# Reshaping a Minibinder Against a DUF4440 Protein, One Candidate at a Time

The target is a bacterial DUF4440 domain-containing protein.

Target sequence: MSNDEQAIRTLIDTWMSASRRGDTAVVLDLMTDDVVFMTPGRPPFGKVAFAAMSAQMQNVQMEGTAEIEELQVAGDWAFVRNHLNITIRPPGEAAPVHYAGYTLTILRKDASGRWRLSRDANLVAPKV

Starting binder: DDELDEIEFMADLARDAYEEYEAIKKRSKKKGKGKTKKDREKMEELKAILRAAYSFLARYFFAL

Structure prediction before any mutation:
Amino acid sequence: MSNDEQAIRTLIDTWMSASRRGDTAVVLDLMTDDVVFMTPGRPPFGKVAFAAMSAQMQNVQMEGTAEIEELQVAGDWAFVRNHLNITIRPPGEAAPVHYAGYTLTILRKDASGRWRLSRDANLVAPKV
Amino acid sequence: DDELDEIEFMADLARDAYEEYEAIKKRSKKKGKGKTKKDREKMEELKAILRAAYSFLARYFFAL
Repeated sequence: MSNDEQAIRTLIDTWMSASRRGDTAVVLDLMTDDVVFMTPGRPPFGKVAFAAMSAQMQNVQMEGTAEIEELQVAGDWAFVRNHLNITIRPPGEAAPVHYAGYTLTILRKDASGRWRLSRDANLVAPKV
Repeated sequence: DDELDEIEFMADLARDAYEEYEAIKKRSKKKGKGKTKKDREKMEELKAILRAAYSFLARYFFAL
């Protein structure tokens, strides 16, 4: 496994762990300033909208897995295809919501050698 | 921005629903009585609102 591949795997683990504990500052530092997120049925959104949502999710328990299906490095660019399984538990004894699906993520390595998420296409949907 | 407005709206909805849910729960517990039918129906409504609001907000959270 290359150093770049290992760094990307570490980034994914850090992202998932920080998300589970609600550490928004860590997650924001793992993306580029010009990041673009894409989800079905909505316009693309950036870092500001992500941060606003993350601040509102502090009362929600989140659990899940990210399974790497494909990881390819090409110089200072990489892509990852993940399969996600996510469970969200709202407060107030509301029923949990289960999600699954694939993501395609583009990452970029900066001049200092640090990898960050740059683009994310999200096909995750509620489970039937 | 329309996306930020929607996020704020859904977050406010969730916050208000949660506060009302907790208020009903507290007053029922404090009185030592079971909940009324009206209270039970309202709490079910509030739980549905919480689930819907957080389902909406979660769409911005799933990445990677």

Every structure and every effect on binding described here is a plausible estimate from a structure prediction model; nothing was measured in a laboratory.

## Arg59Glu

The first candidate carried one mutation in the binder's second helix, Arg59Glu. Arg59 made only loose contact with the target's Thr39, Pro40 and Asn122. Per the model, the mutation probably enhanced recognition of the target, so it became the baseline. Glu59 formed a salt bridge with the target's Arg42. Opposite charges attract, which probably explains the gain.

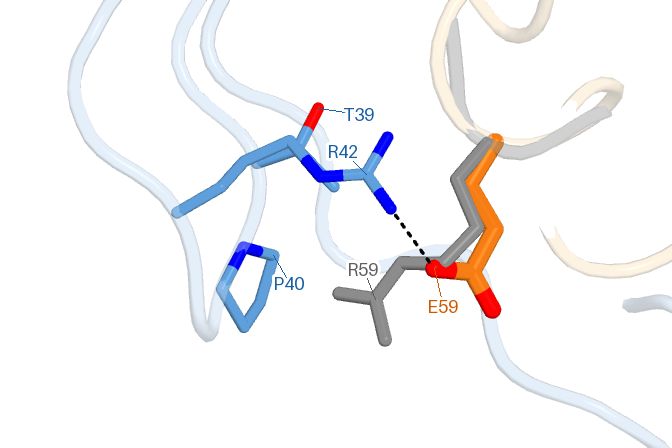
Arg59Glu, with the old side chain in gray, the new one in orange and target residues Thr39, Pro40 and Arg42 in blue. In every panel, a dashed line is a polar contact in that particular model; the discussion ignores those that don't recur across predictions.

## Glu3Lys and Phe62Trp

This candidate changed Glu3, at the start of helix 1, where it lay against the target's Phe45, and Phe62, in the C-terminal tail. Phe62 sat among the target's Met62, Ile86, Ile88, Tyr99 and Val124, with its backbone hydrogen-bonded to Asn122. Predicted affinity declined from the baseline, which stayed in place. Lys3 gained a hydrogen bond to the backbone of Pro43, while Trp62 lost Met62. The bulkier tryptophan may have fitted less well, but the two mutations were not separated.

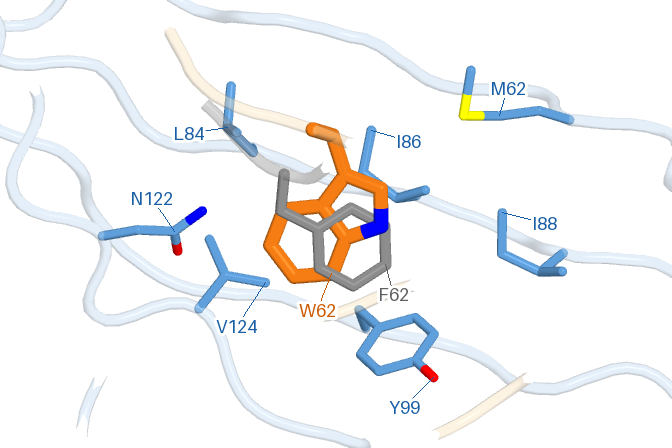
Phe62Trp beside target residues Met62, Leu84, Ile86, Ile88, Tyr99, Asn122 and Val124.

## Lys47Arg, Arg51Ala and Tyr60Arg

Three helix 2 mutations came together. Lys47 lay against the target's Glu93 and Ala94. Arg51 hydrogen-bonded to the backbone of Ala95 and Pro96, and Tyr60 packed on Arg42, Phe45 and Met53. The trio left a weaker binder by prediction, and the baseline was kept. Arg47 held its contacts, Ala51 lost the hydrogen bonds, and Arg60 sat near the target's Arg42. Lost hydrogen bonds and like-charge repulsion are both possible causes.

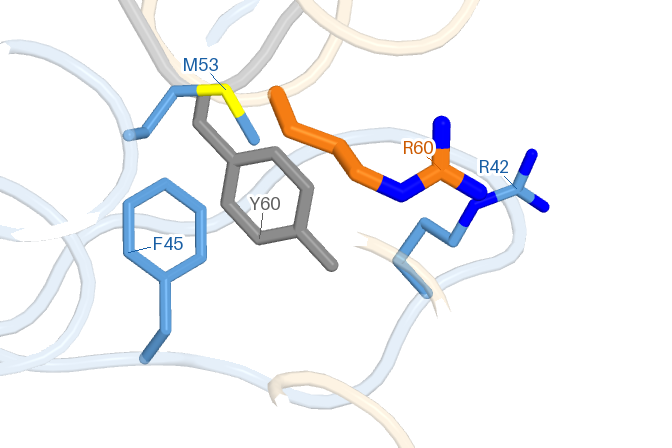
Tyr60Arg beside target residues Arg42, Phe45 and Met53.

## Ala11Asp and Glu59Arg

Ala11, in helix 1, touched the target's Gln56; Glu59 held the salt bridge with Arg42. With both mutated, the model expected diminished binding, and the baseline stood. Asp11 still touched Gln56, but Arg59 now faced Arg42 with the same charge. That repulsion is a likely contributor, though Ala11Asp may have mattered too.

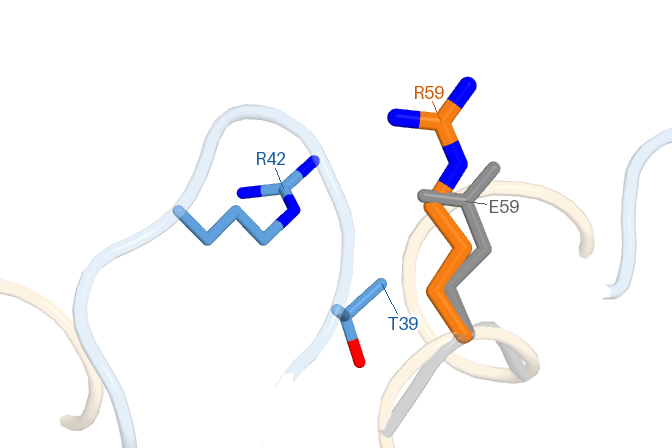
Glu59Arg beside target residues Thr39 and Arg42.

## Arg40Gln

Arg40, in helix 2, had no steady contact with the target. Predicted affinity following Arg40Gln turned out about the same, and the baseline was retained. Gln40 made no steady contact either, so a neutral result is what one would expect at a position away from the interface.

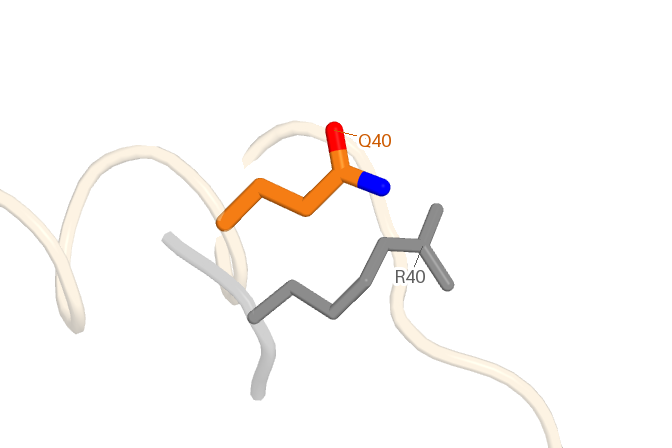
Arg40Gln, with no target residue close enough to be drawn.

## Arg51Val

This candidate tested Arg51 alone, with its hydrogen bonds to the backbone of the target's Ala95 and Pro96 and its packing on Ala95 and Val97. Per the model, Arg51Val probably left recognition about intact; the baseline did not change. Val51 kept only loose contacts with this loop and lost the hydrogen bonds. Those bonds may therefore contribute little overall.

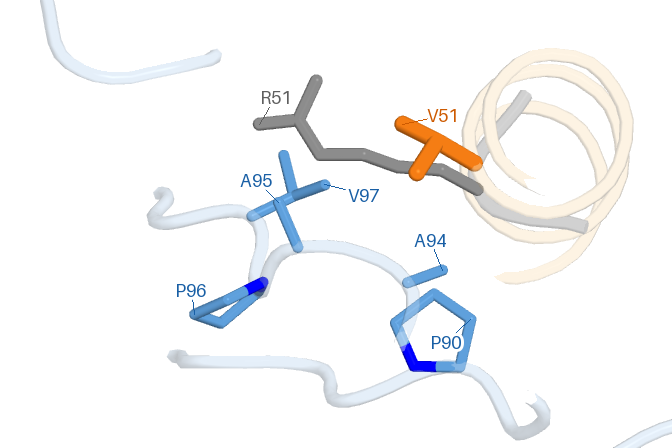
Arg51Val beside target residues Pro90, Ala94, Ala95, Pro96 and Val97.

## Glu3Leu and Ala11Pro

Two helix 1 mutations followed: Glu3Leu, against the target's Phe45, and Ala11Pro, against Gln56. Predicted affinity fell far below the baseline, which was kept. The model could not settle on a reliable placement for this binder, so its new contacts cannot be read. Proline commonly disrupts helices, making Ala11Pro the likelier culprit, although the pair was not separated.

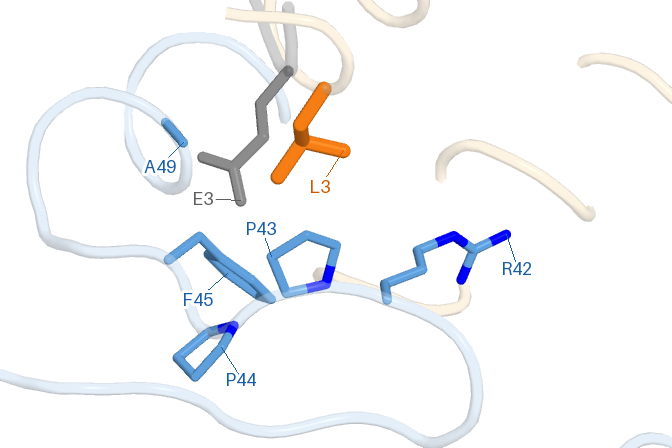
Glu3Leu beside target residues Arg42, Pro43, Pro44, Phe45 and Ala49.

## Glu3Leu, Ala11Gly and Phe61Tyr

Glu3Leu returned, now with Ala11Gly and Phe61Tyr. Phe61, late in helix 2, packed on the target's Ser19, Phe50, Met53 and Met62. The combination left a stronger binder by prediction and became the new baseline. Leu3 kept Phe45, Gly11 touched Gln56 only lightly, and Tyr61 reached Phe50, Ser54, Met57 and Met62. The salt bridge to Arg42 passed from Glu59 to the binder's Glu6. Leucine's greasy side chain suits Phe45, but no single mutation can claim the gain.

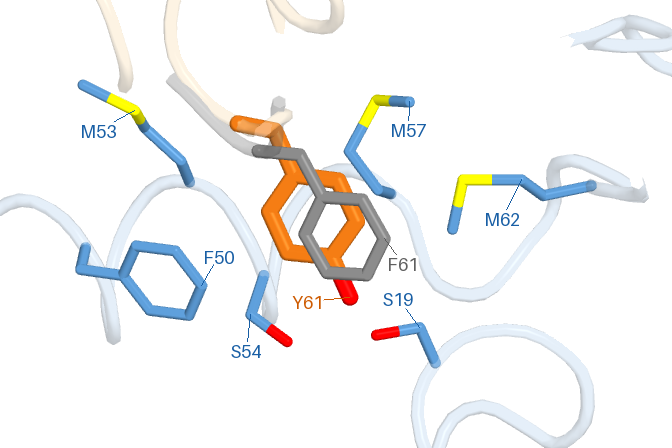
Phe61Tyr beside target residues Ser19, Phe50, Met53, Ser54, Met57 and Met62.

## Lys47Arg

Lys47, in helix 2, packed on the target's Gly92, Glu93 and Ala94. Given Lys47Arg alone, the model expected binding to be essentially unaltered, and the baseline stayed. Arg47 touched the same three residues. Both side chains are long and positively charged, which probably explains the tie.

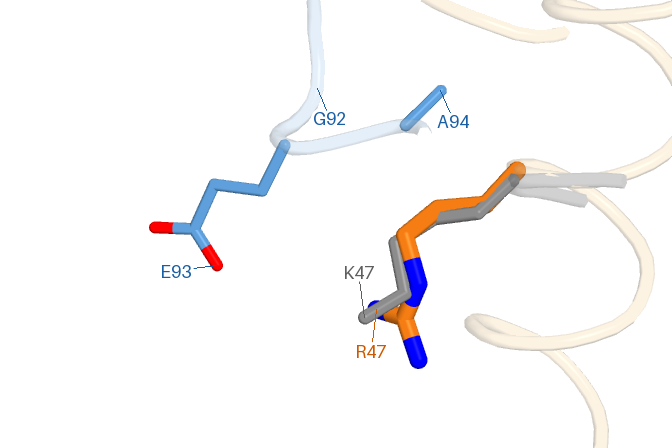
Lys47Arg beside target residues Gly92, Glu93 and Ala94.

## Tyr61Gln

Tyr61 packed on the target's Phe50, Ser54, Met57 and Met62. Predicted affinity following Tyr61Gln was about unchanged, and the baseline held. Gln61 kept Phe50 and Ser54 and gained Met53, but lost Met57 and Met62. Elsewhere, the binder's Tyr54 and Ala58 picked up Met57, which may have compensated.

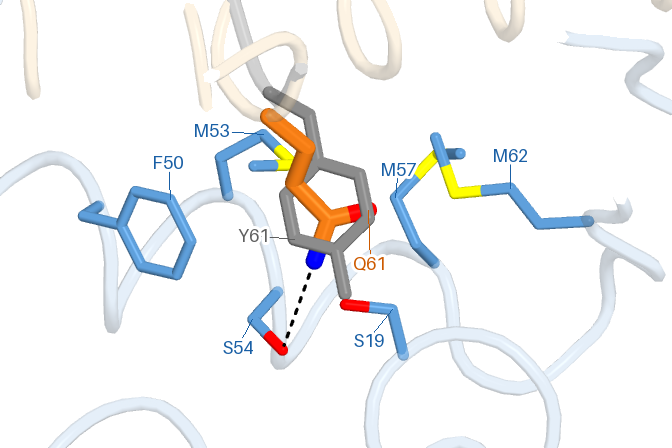
Tyr61Gln beside target residues Ser19, Phe50, Met53, Ser54, Met57 and Met62.

## Glu6Asp, Ala58Glu and Leu64Arg

Glu6, in helix 1, held the salt bridge with the target's Arg42. Ala58, in helix 2, packed on Ile88 and Tyr99. Leu64, the last residue, nestled against Ile12, Trp15 and Leu117, its backbone hydrogen-bonded to Asn82, Thr103 and Asp120. Per the model, the three mutations together probably impaired recognition, so the baseline remained. Asp6 lost steady contact, Glu58 hydrogen-bonded to Tyr99, and Arg64 kept only Trp15 while gaining a hydrogen bond to Ser19. Placing a charge in Leu64's greasy pocket is a plausible cause, but not an isolated one.

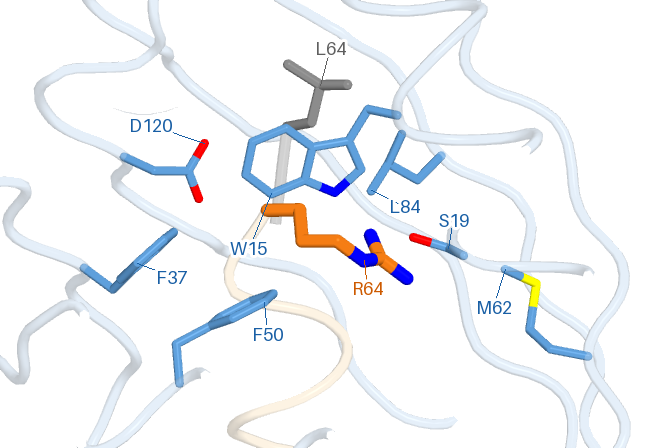
Leu64Arg beside target residues Trp15, Ser19, Phe37, Phe50, Met62, Leu84 and Asp120.

## Arg51Lys and Leu64Phe

This candidate changed Arg51, bound to the backbone of the target's Ala95 and Pro96, and Leu64, in its nonpolar pocket. Predicted affinity showed no clear departure from the baseline, which was retained. Lys51 kept only Val97. Phe64 preserved every backbone hydrogen bond and added Leu11, Thr105 and Leu107. A second nonpolar side chain evidently suited the modelled pocket, although the extra contacts brought no predicted gain.

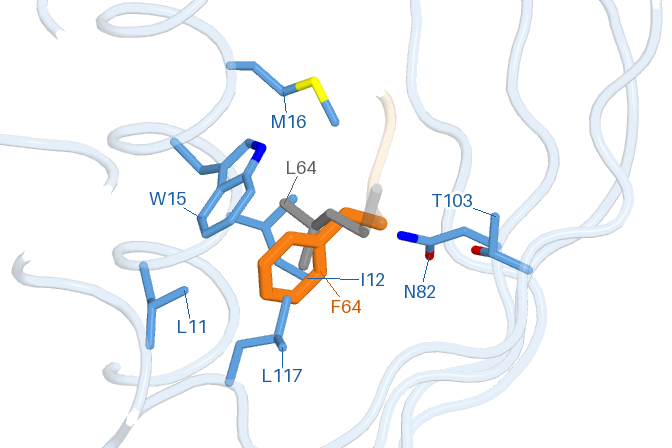
Leu64Phe beside target residues Leu11, Ile12, Trp15, Met16, Asn82, Thr103 and Leu117.

## Leu57Glu

Leu57, in helix 2, packed on the target's Gln56 and Met57. The single mutation Leu57Glu left a weaker binder by prediction, and the baseline was kept. Glu57 touched the same two residues, so the contact list alone does not explain the loss. A charge resting against nonpolar Met57 is a likely reason.

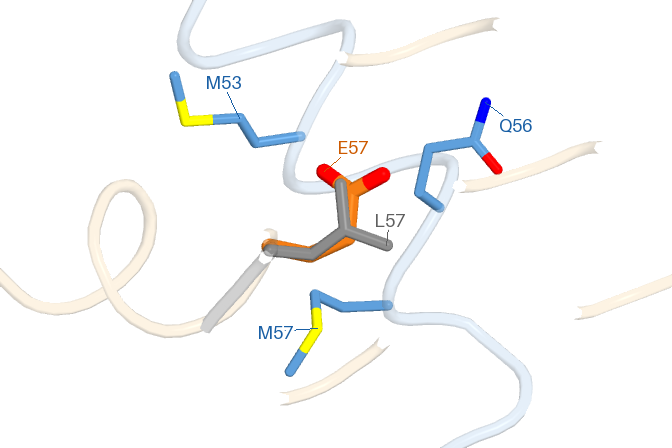
Leu57Glu beside target residues Met53, Gln56 and Met57.

## Arg51Ser and Glu59Gln

Arg51 still reached the backbone of the target's Ala95 and Pro96, while Glu59 now lay only loosely near Thr39, Asn122 and Pro126. With both mutated, the model expected poorer binding; the baseline stayed. Ser51 kept the hydrogen bond to Ala95 but not Pro96, and Gln59 remained loosely placed. Gln59 also gave up a negative charge near Arg42, a possible but unproven cause.

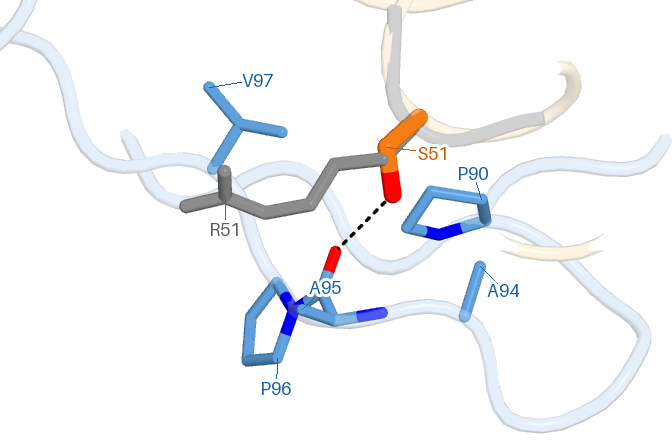
Arg51Ser beside target residues Pro90, Ala94, Ala95, Pro96 and Val97.

## Lys47Tyr, Ser55Trp and Tyr61Leu

Three helix 2 positions changed: Lys47, against the target's Gly92, Glu93 and Ala94; Ser55, whose backbone hydrogen-bonded to Tyr99; and Tyr61, on Phe50, Ser54, Met57 and Met62. Predicted affinity turned out far lower, and the baseline stood. Tyr47 kept none of the old contacts and touched Ala95. Trp55 spread over Tyr99, Val124, Ala125 and Pro126, while Leu61 held all its partners. Losing the positive charge near Glu93 or adding tryptophan's bulk could be responsible.

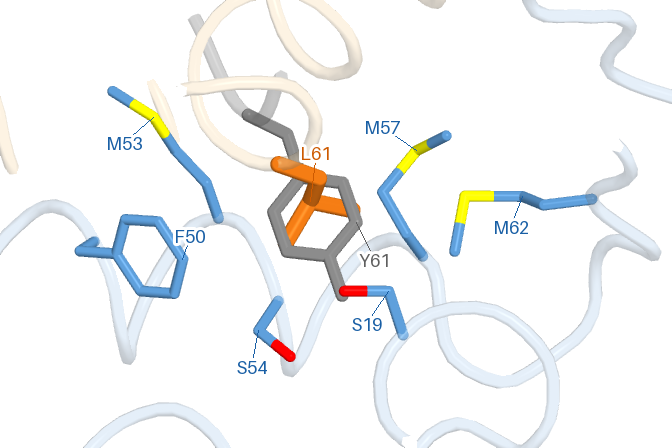
Tyr61Leu beside target residues Ser19, Phe50, Met53, Ser54, Met57 and Met62.

## Ser55Gln and Tyr60Leu

Ser55 offered its backbone to the target's Tyr99; Tyr60 hydrogen-bonded to Arg42 and packed on Arg42, Phe45 and Met53. Per the model, this pair probably left recognition about as it was, and the baseline continued. Gln55 moved to Val97, and Leu60 kept Arg42, Phe45 and Met53 without the hydrogen bond. Retained nonpolar packing may explain the tie.

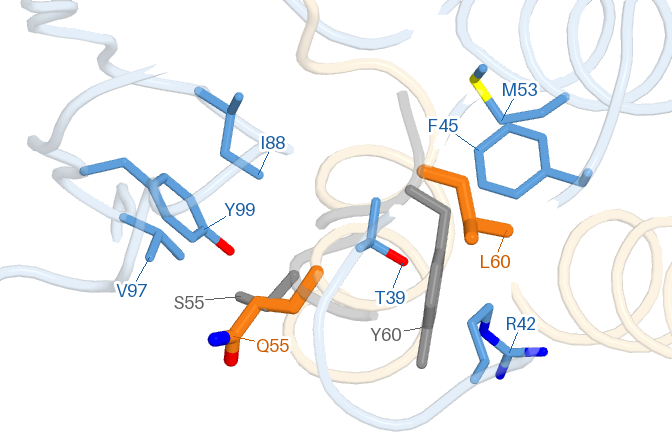
Ser55Gln and Tyr60Leu beside target residues Thr39, Arg42, Phe45, Met53, Ile88, Val97 and Tyr99.

## Tyr21His, Lys47Arg and Tyr60Arg

Tyr21, in helix 1, hydrogen-bonded to the backbone of the target's Gly92. Lys47 lay by Glu93, and Tyr60 by Arg42, Phe45 and Met53. Predicted affinity improved on the baseline, and all three mutations were carried forward. His21 kept its bond to Gly92, Arg47 kept Glu93 and Ala94, and Arg60 kept its packing despite sitting close to Arg42. The contacts do not explain the gain.

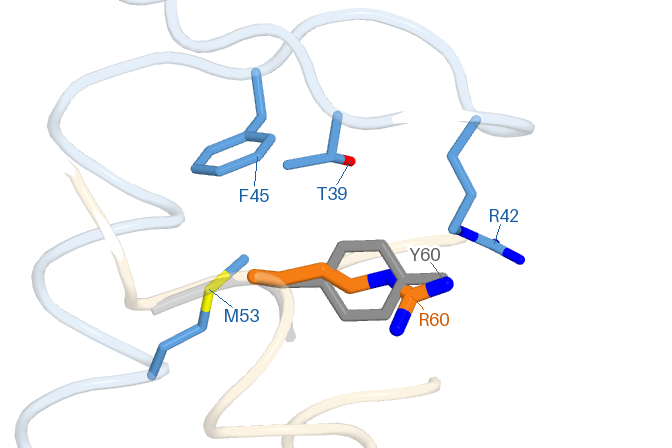
Tyr60Arg beside target residues Thr39, Arg42, Phe45 and Met53.

## Leu3Phe and Phe62Leu

Leu3 packed on the target's Phe45. Phe62 packed on Met62, Ile86, Ile88, Tyr99 and Val124, its backbone bonded to Asn122. Together, the mutations left a stronger binder by prediction and were adopted. Phe3 covered Arg42, Phe45, Ala49 and Met53. Leu62 kept Ile86, Tyr99 and the backbone bond, but fewer neighbours. The larger aromatic surface at position 3 probably helped, though the pair was never split.

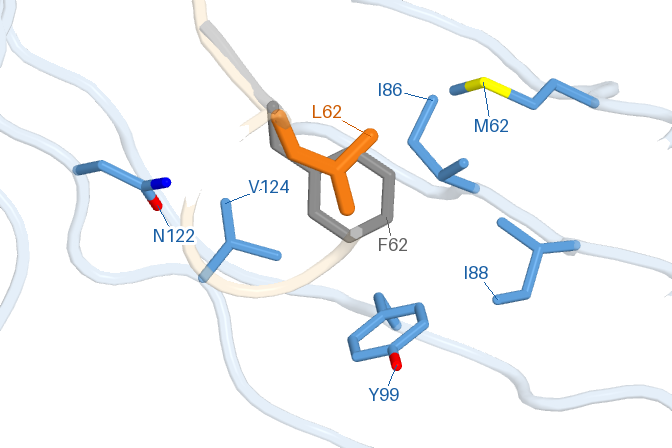
Phe62Leu beside target residues Met62, Ile86, Ile88, Tyr99, Asn122 and Val124.

## The final design

This last candidate was the overall best, with predicted binding far stronger than the starting binder's.

Final binder: DDFLDEIEFMGDLARDAYEEHEAIKKRSKKKGKGKTKKDREKMEELRAILRAAYSFLAERYLAL

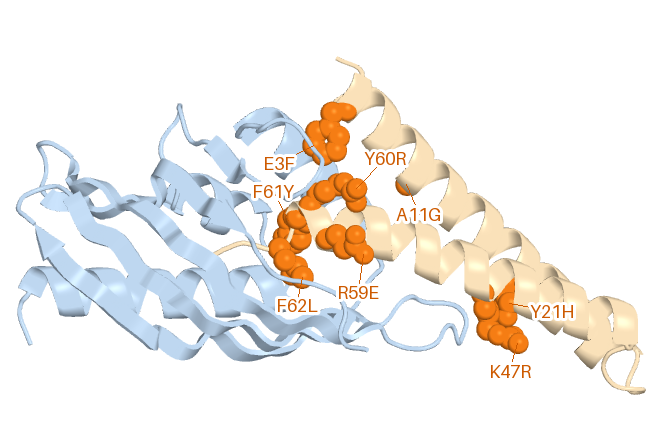
The whole final complex, with the target in pale blue, the binder in pale orange and the side chains that differ from the start as orange spheres.

## What this target wants from a binder

The predictions favor a nonpolar C-terminal tail. Position 64 accepted leucine or phenylalanine in the pocket around the target's Ile12, Trp15 and Leu117, while arginine appeared only in a weaker combination. Position 62 also calls for a nonpolar side chain; leucine did well and tryptophan poorly, each alongside another mutation.

On helix 1, position 3 favors leucine or, better still, phenylalanine against the target's Phe45, though always in combinations. Glu6 supplies the negative charge that Arg42 attracts, and position 59 is best kept acidic too. Proline at position 11 is best avoided.

On helix 2, position 57 should stay nonpolar beside the target's Met57. A long, positive side chain suits position 47 near Glu93. Positions 51 and 61 look more forgiving, since valine and glutamine, respectively, were tolerated there alone. Position 60 remains unsettled: arginine featured in both a weaker and a stronger combination, so its value may depend on its surroundings.